# Fitting a nanobody to a Microvirga RNA polymerase alpha subunit C-terminal domain-containing protein

How can a binder cover aromatic rings while also accommodating the charged and polar groups beside them? Rings generally favor burial, whereas polar groups need new partners when they lose their water. The target, an RNA polymerase alpha subunit C-terminal domain-containing protein from Microvirga, presents this mixture on a helix and the loop preceding it.

Target sequence: MPNHYQERWEGPIGGLRLPFAAWKCLQDEGIKTIDQLKAKADRLEKFVGIGPRLAHIIRQELARMEAAERQTSDEA

Starting nanobody (VHH) sequence: QVQLQESGGGLVQPGGSLRLSCAASGDISSIDYVGWYRQSPGKQRELVATILSGGDTLHVYSVKGRFTISRENAKNAWYLQMNSLKPEDTGVYYCHARFRSGRESWGQGTQVTVSS

Predicted starting complex, target first:
Amino acid sequence: MPNHYQERWEGPIGGLRLPFAAWKCLQDEGIKTIDQLKAKADRLEKFVGIGPRLAHIIRQELARMEAAERQTSDEA
Amino acid sequence: QVQLQESGGGLVQPGGSLRLSCAASGDISSIDYVGWYRQSPGKQRELVATILSGGDTLHVYSVKGRFTISRENAKNAWYLQMNSLKPEDTGVYYCHARFRSGRESWGQGTQVTVSS
């Protein structure tokens, strides 16, 4: 099954572009919303199946979304 | 142990729709996720949609907005609704199940042909 961290999937949290393995781990931890994910962003490595590489990818995607929000706000 | 049977394939015009079904027999209690693969002639099988045991659905971006995976727990069945079909969607579609043990089951495949 897909172990490719390069391939990205649409999942239940809109706007996030995550590998299959990341979505699987988030579901197993009961994370369903962006707010739930943000609340646990500092502790992702404590999740079963989330090592340093997946945690980095998830945090990068959160940062990308936050940067887009700041840029939209600055330009309004 | 677990047998998967696909149905719903066929010939359809571009822009049309098909609904694929996958029925399981046997003990499905340890399924971790179910997905649909497709294989075009001369190409490797590719996973296009998955539903996780907790209900979350995942789709590769190339089928976003066109394909939707779903599950009917009462019937031990999974579905792939395929809309806005393109000739590039032509291929054999396989139902696939991954168990928490790491074991896998595959259906026999159902042909989808999108052609005018």

All structures and outcomes here come from computation, and none rests on a measurement. Numbering is sequential along each chain and follows no antibody scheme. Every replacement is in the binder, and each trial is compared with the parent, meaning the best design so far.

1. What does L58->Y/H59->R, in CDR2, do to the starting design? It is predicted to impair binding greatly. In the parent, L58 rests against target W9, F20 and W23, while H59 shares a backbone hydrogen bond with target E10. The variant cannot be placed reliably on the target. Tyrosine may be too large or polar for the aromatic cluster, but arginine could also be responsible.

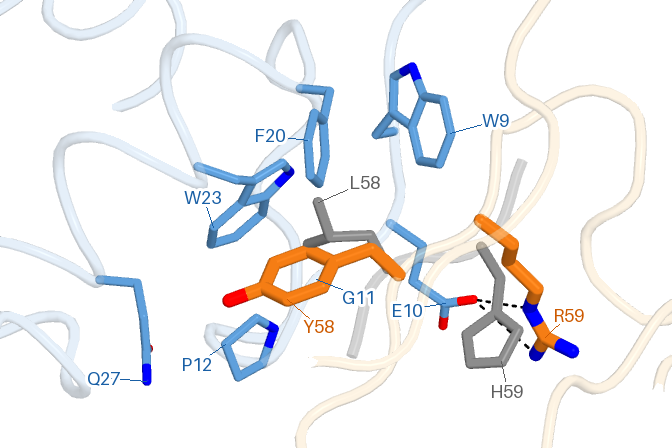
L58->Y/H59->R is shown with old side chains in gray, new ones in orange and target residues, including W9, E10, F20 and W23, in blue. Only one of the repeated predictions is pictured each time, with dashes for its possible hydrogen bonds; the discussion ignores those that don't recur across predictions.

2. How does D32->W/E104->D fare? Computed binding goes down sharply. Binder D32, in CDR1, forms a salt bridge with target K24, whereas E104, in CDR3, has no lasting contact. No dependable complex emerges for the variant. Losing the charge pair is a plausible cause, though the two replacements are not separated.

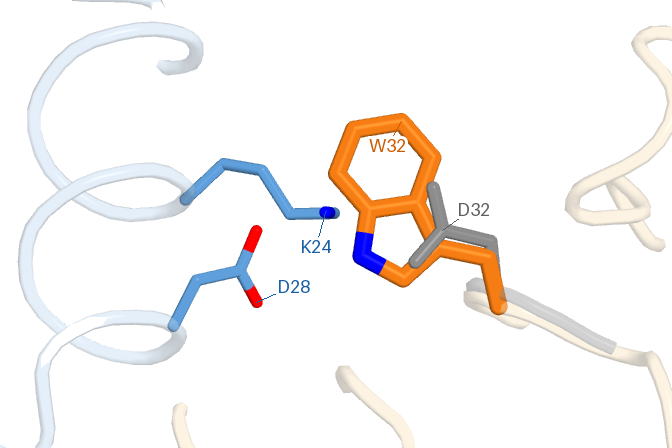
D32->W appears near target K24 and D28, with the variant overlaid on the parent's pose.

3. What follows from Y33->P alone, in CDR1? The predicted effect is strongly negative. The parent's tyrosine lies against target M1 and F20, and with proline the binding arrangement becomes uncertain. Proline removes the aromatic ring and restricts the backbone, either of which could explain the loss.

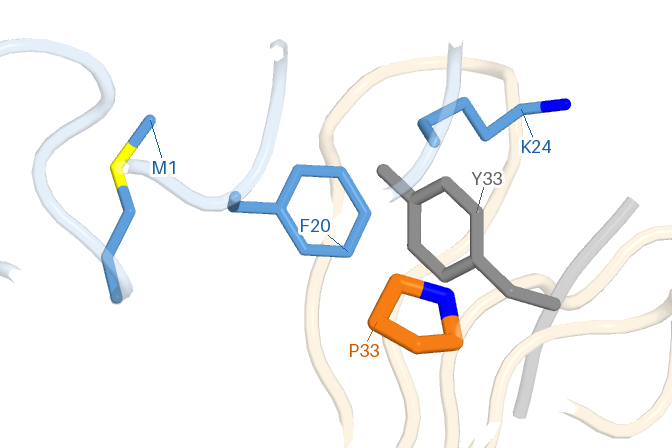
Y33->P is shown beside target M1, F20 and K24.

4. Does H59->D change the prediction? Yes, it is predicted to be highly deleterious, leaving no trustworthy model of the complex. H59 bonds to target E10 through backbone atoms, which aspartate also has, so the side chain evidently matters too. A negative charge may be unwelcome near that glutamate, or aspartate may disturb the local backbone shape.

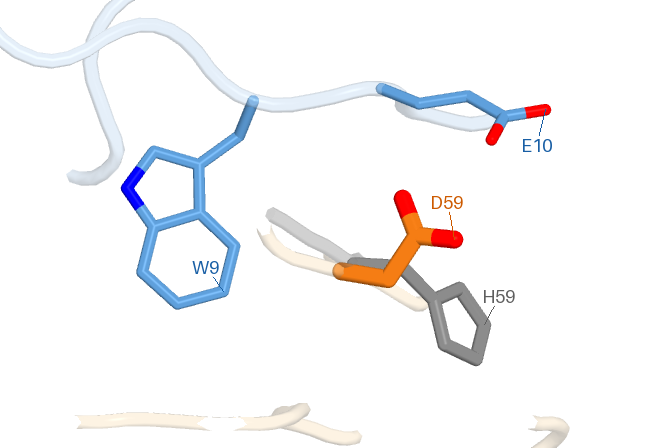
H59->D is superimposed on the parent's pose near target W9 and E10.

5. What is the effect of T57->D/H59->Y, both in CDR2? The pair is computed to be unfavorable. T57 only grazes target E10, G11 and P12, and D57 still grazes the first two. Y59 keeps the backbone bond with E10, and binder D56 gains a backbone hydrogen bond to target Q27. These contacts do not explain the decline, although added negative charge near E10 may contribute.

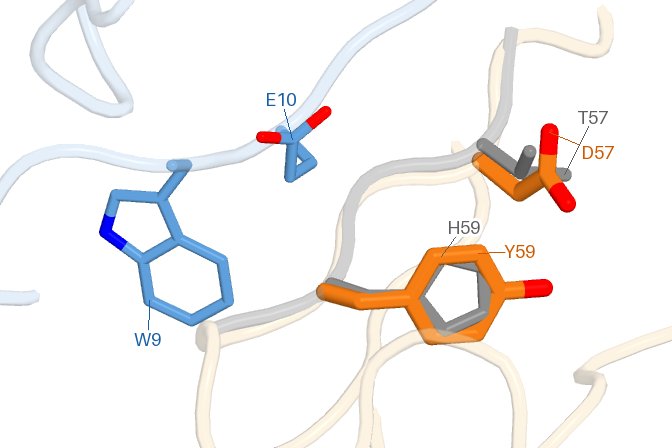
T57->D/H59->Y is drawn with target W9 and E10.

6. Suppose CDR1 and CDR2 change together, as Y33->L/T50->M: what happens? Computed binding falls steeply. Both original residues touch target F20, and Y33 also reaches target M1. The variant has no convincing placement. Exchanging a flat ring for a branched chain while lengthening its neighbor may spoil the fit around F20.

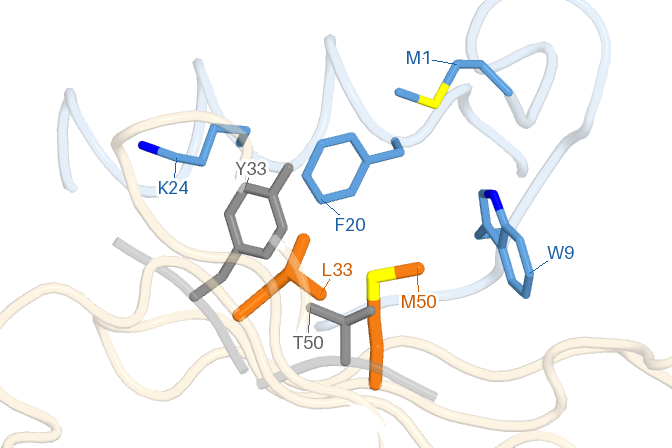
Y33->L/T50->M is shown with target M1, W9, F20 and K24.

7. How does the isomer exchange L58->I compare with the parent? It is predicted to impair binding. Isoleucine meets the same target residues, W9, F20 and W23. Elsewhere, binder H59 gains packing and K64 a salt bridge with target E10, while D56 gains a backbone hydrogen bond to target Q27. The contacts alone give no reason for the loss. Perhaps branching nearer the backbone fits the aromatic cluster less well.

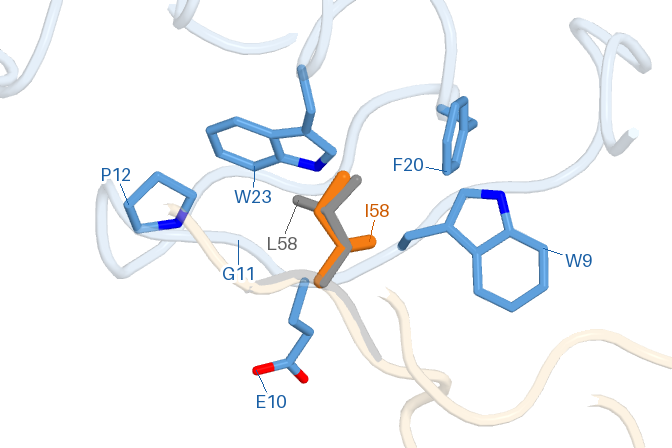
L58->I appears among target residues including W9, F20 and W23.

8. What about two such exchanges in CDR2, L52->I/L58->I? The predicted effect is large and negative. In the parent, L52 lies along F20, K24 and Q27 of the target helix, and L58 meets the aromatic cluster. The variant's position is unresolved. Since L58->I alone costs less, position 52 also seems sensitive to shape, at least in this combination.

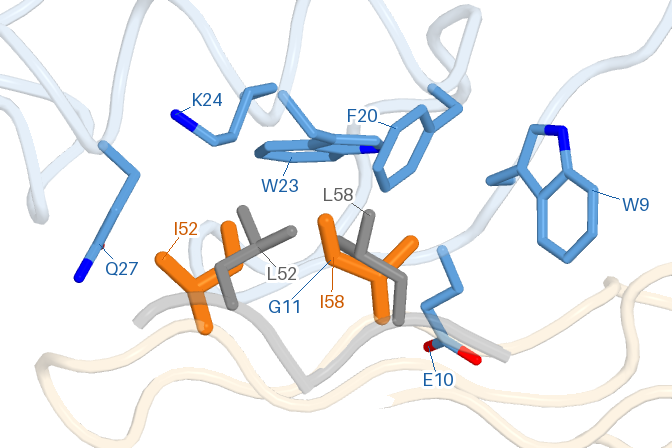
L52->I/L58->I is shown with target W9, F20, W23, K24 and Q27.

9. Which way does T50->V/S53->Y, in CDR2, move computed binding? It goes up, and this variant becomes the parent. Valine exchanges threonine's hydroxyl for a methyl group and touches target W9 as well as F20. Y53 lies against target Q27, which serine scarcely reaches. Better nonpolar packing may explain the gain, but neither replacement can be credited alone. In the framework, V60 and Y61 gain contacts with target E7 and R17, respectively, while E46 comes near the like-charged E7. Binder Y33 loses target M1, and G55 loses its backbone bond to Q27.

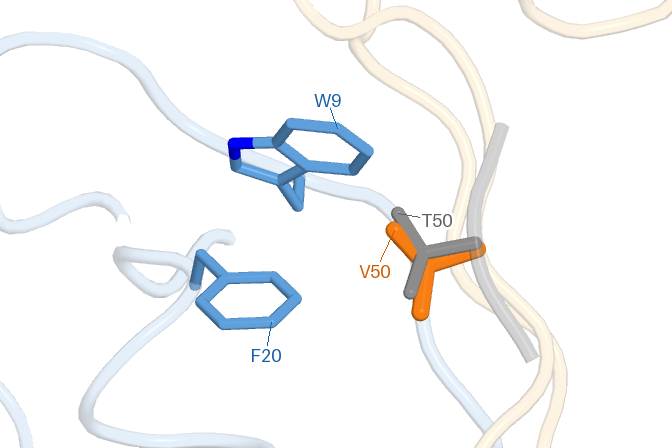
T50->V is drawn beside target W9 and F20.

10. What does D56->S, also in CDR2, do to this parent? It is predicted to be beneficial and is carried forward. Here D56 touches target P12 and Q27 and forms a salt bridge with target K32, whereas serine keeps only the P12 contact. The contacts therefore do not account for the gain. One possibility is that partly burying a carboxylate costs more than this salt bridge repays.

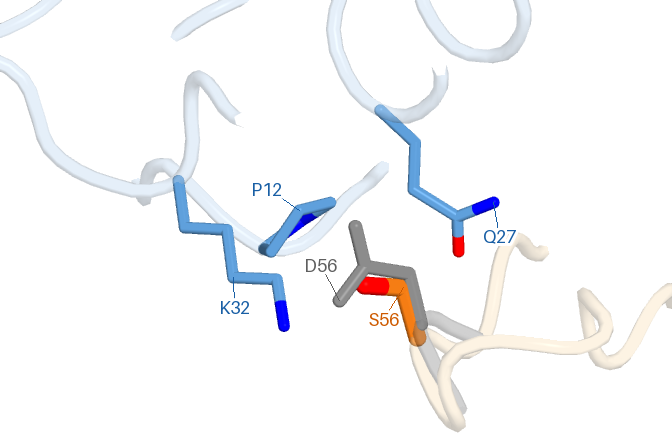
D56->S is shown near target P12, Q27 and K32.

11. How does the design respond to Y33->V/L52->Q? The pair is computed to be very unfavorable. In the parent, Y33 covers target F20 and K24, and L52 covers target K24 and Q27. No reliable bound arrangement is found for the variant. Valine's short reach and glutamine's polarity could each weaken packing along the helix.

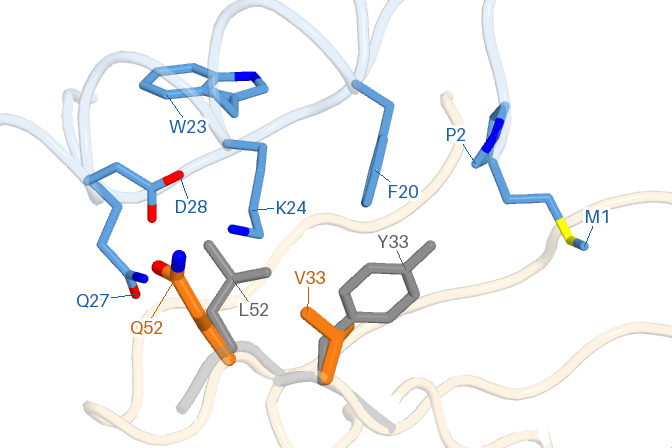
Y33->V/L52->Q is laid onto the parent's pose near target F20, K24 and Q27.

12. What results from G54->Y/E104->M, in CDR2 and CDR3? The pair is predicted to improve binding, and both replacements enter the parent. Glycine only skims target Q27 and K32. Tyrosine packs against target Q27 and D28, hydrogen-bonds to the backbone of both, and also bonds to the D28 side chain. Binder Y61 gains contact with target R8, while Y53 leaves Q27. Position 104 has no steady contact before or after, so tyrosine's ring and hydroxyl are the likelier explanation, although no variant isolates them.

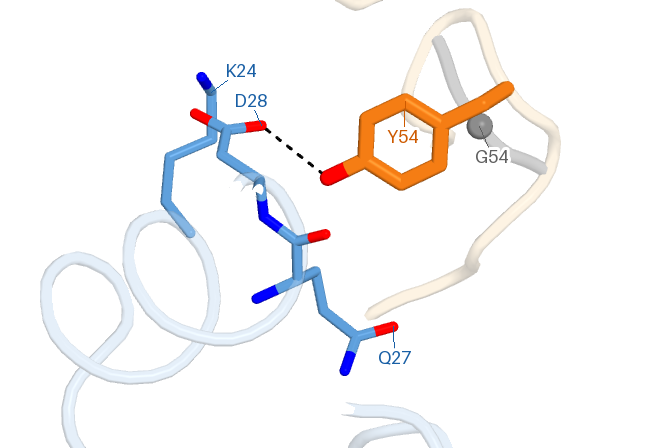
G54->Y appears beside target K24, Q27 and D28.

13. Where does L52->F/L58->S leave computed binding? It drops far below the parent's. F52 adds target F20 and W23 to leucine's contacts with K24 and Q27. S58 bonds to the backbone of target E10 but gives up the packing against W9, F20 and W23. Binder H59 gains contacts with E10, while Y54 loses its hydrogen bonds to the helix. The new interactions apparently cannot make up for those lost at positions 58 and 54.

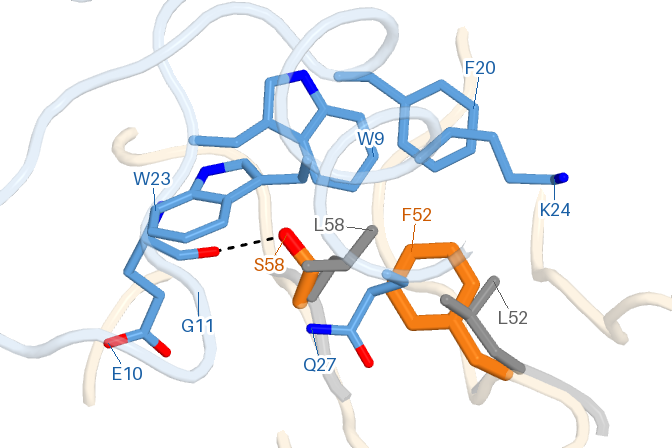
L52->F/L58->S is shown with target W9, E10, F20, W23, K24 and Q27.

14. What is predicted for Y54->K/H59->F? The effect is strongly negative. K54 touches target Q27 and makes a backbone hydrogen bond to it, but has none of tyrosine's contacts with target D28, despite its complementary charge. F59 preserves the backbone bond with target E10. Binder Y33 loses target K24, L47 loses target F20, and S56 loses a hydrogen bond to Q27. This suggests a looser hold on the helix, to which either replacement may contribute.

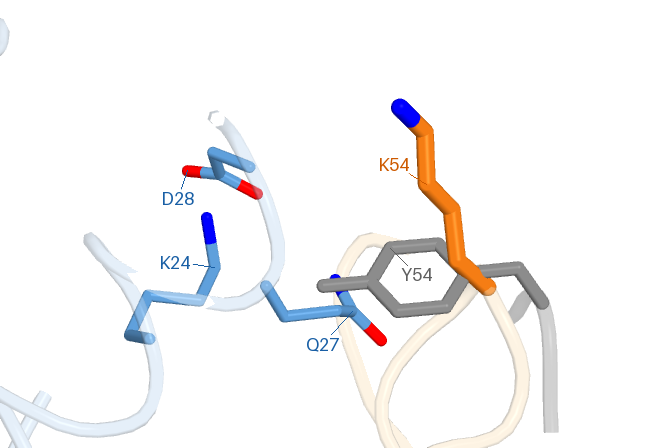
Y54->K is drawn with target K24, Q27 and D28.

15. How does Y54->D/L58->F turn out? It is predicted to impair binding severely. F58 keeps leucine's aromatic partners and also reaches target G11, P12 and Q27. D54, however, makes only glancing contact with target Q27 and K32, and binder L47 loses target F20. The missing tyrosine interactions may dominate, or the larger ring at 58 may shift the fit. Touching more residues need not mean packing better.

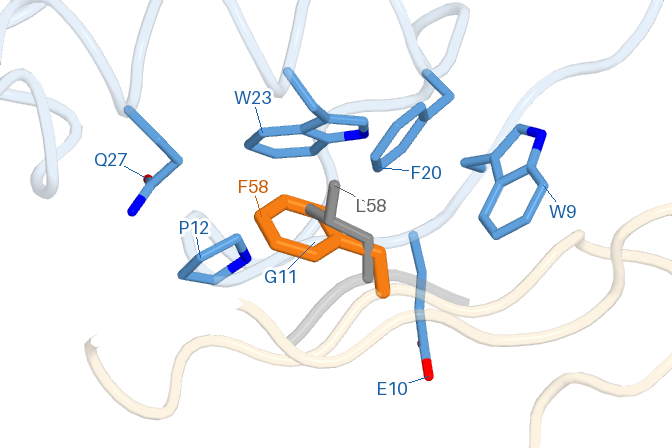
L58->F appears with target W9, G11, P12, F20, W23 and Q27.

16. What happens with V50->I/T57->H? Computed binding goes down by a wide margin. The parent's V50 sits against target W9 and F20, while T57 brushes the target loop from E10 to P12. The variant cannot be positioned with confidence. Even one extra carbon may crowd position 50, though histidine at 57 could equally be the cause.

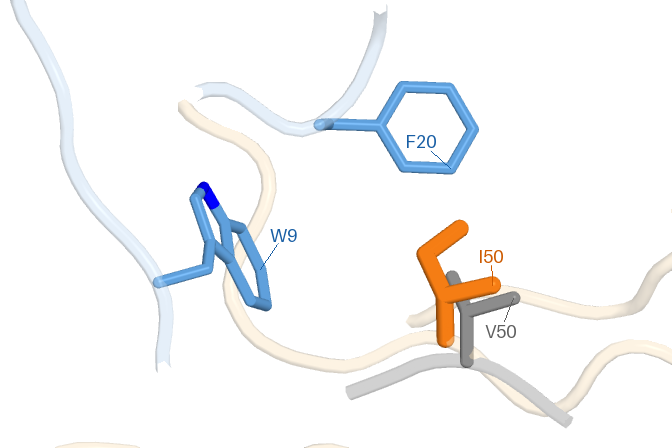
V50->I is shown next to target W9 and F20.

17. How does V50->E/L58->V compare? It is predicted to be strongly deleterious, and no credible complex results. Both parent residues contact target W9 and F20, and L58 also meets target W23. Glutamate would put a charge against these rings, while valine would shorten the reach from position 58. Either could undermine the nonpolar contact.

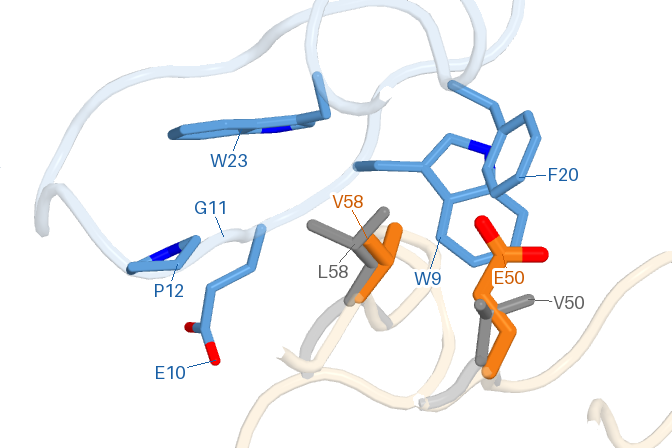
V50->E/L58->V is overlaid on the parent's pose near target W9, F20 and W23.

18. What if the same positions become aromatic, as V50->F/L58->F? This is computed to be highly unfavorable. The parent's valine and leucine share the surface of target W9 and F20, but the variant's contacts cannot be established. Aromatic rings often pack well together, yet two phenylalanines probably need more room than this site offers.

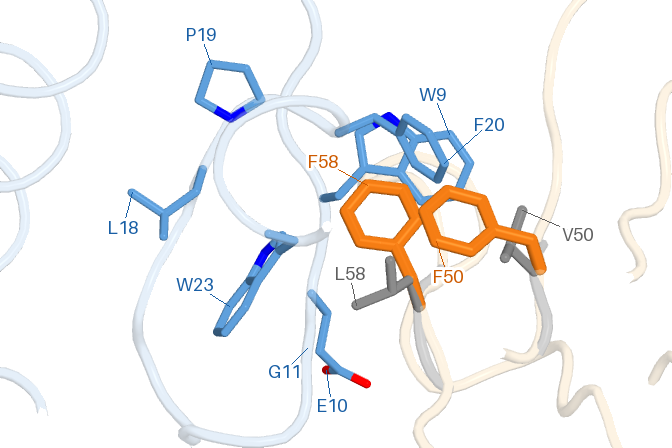
V50->F/L58->F is superimposed on the parent's pose beside target W9, F20 and W23.

19. What does Y54->D/S56->D do? It is predicted to impair binding greatly. In the parent, Y54 hydrogen-bonds to target Q27 and D28, and S56 bonds to Q27. The variant has no well-defined placement. It removes the tyrosine, reverses the favorable replacement of trial 10 and adds two negative charges near a helix bearing D28, all plausible contributors.

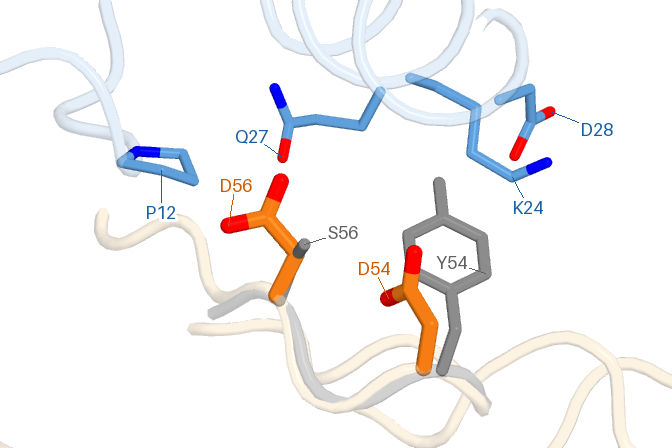
Y54->D/S56->D is laid onto the parent's pose with target P12, K24, Q27 and D28.

The best design overall comes from trial 12 and carries T50->V/S53->Y/G54->Y/D56->S/E104->M. Its computed binding is far better than the starting design's, and its interface is predicted with confidence.

Final sequence: QVQLQESGGGLVQPGGSLRLSCAASGDISSIDYVGWYRQSPGKQRELVAVILYYGSTLHVYSVKGRFTISRENAKNAWYLQMNSLKPEDTGVYYCHARFRSGRMSWGQGTQVTVSS

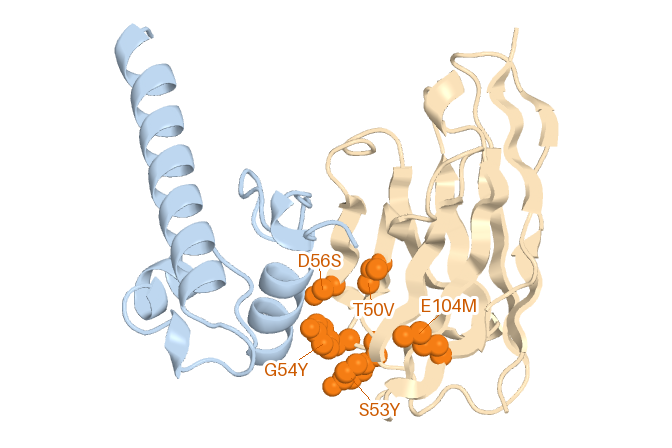
The whole final complex is shown with the target in pale blue, the binder in pale orange and side chains that differ from the start as orange spheres.

The predictions favor a binder that meets this target mainly through CDR2 and the adjoining framework. Target W9, F20 and W23 are best served by aliphatic side chains of moderate size, supplied by binder L47, V50 and L58. Leucine at 58 is preferred even to its isomer.

Along the target helix, the favored design places Y33 against F20 and K24, L52 against K24 and Q27, and an acidic D32 opposite K24. Binder Y54 offers both packing and hydrogen bonds to target Q27 and D28, and small, neutral serine is preferred to aspartate at 56. Along the target loop, binder H59 and Y61 pair their backbones with E10 and R8, supported by V60 packing and a salt bridge from K64 to E10. Binder Y53 and M104 are retained without separate evidence of benefit.

The predictions argue against proline at 33 and aspartate at 59. With less certainty, because the evidence comes from paired replacements, they also discourage bulk or charge at 50, a change of size at 58, charged residues at 54, and giving up D32, Y33, L52 or H59. Overall, they favor closely fitted nonpolar side chains over the target's rings, with neutral hydrogen-bonding groups beside its Q27 and D28.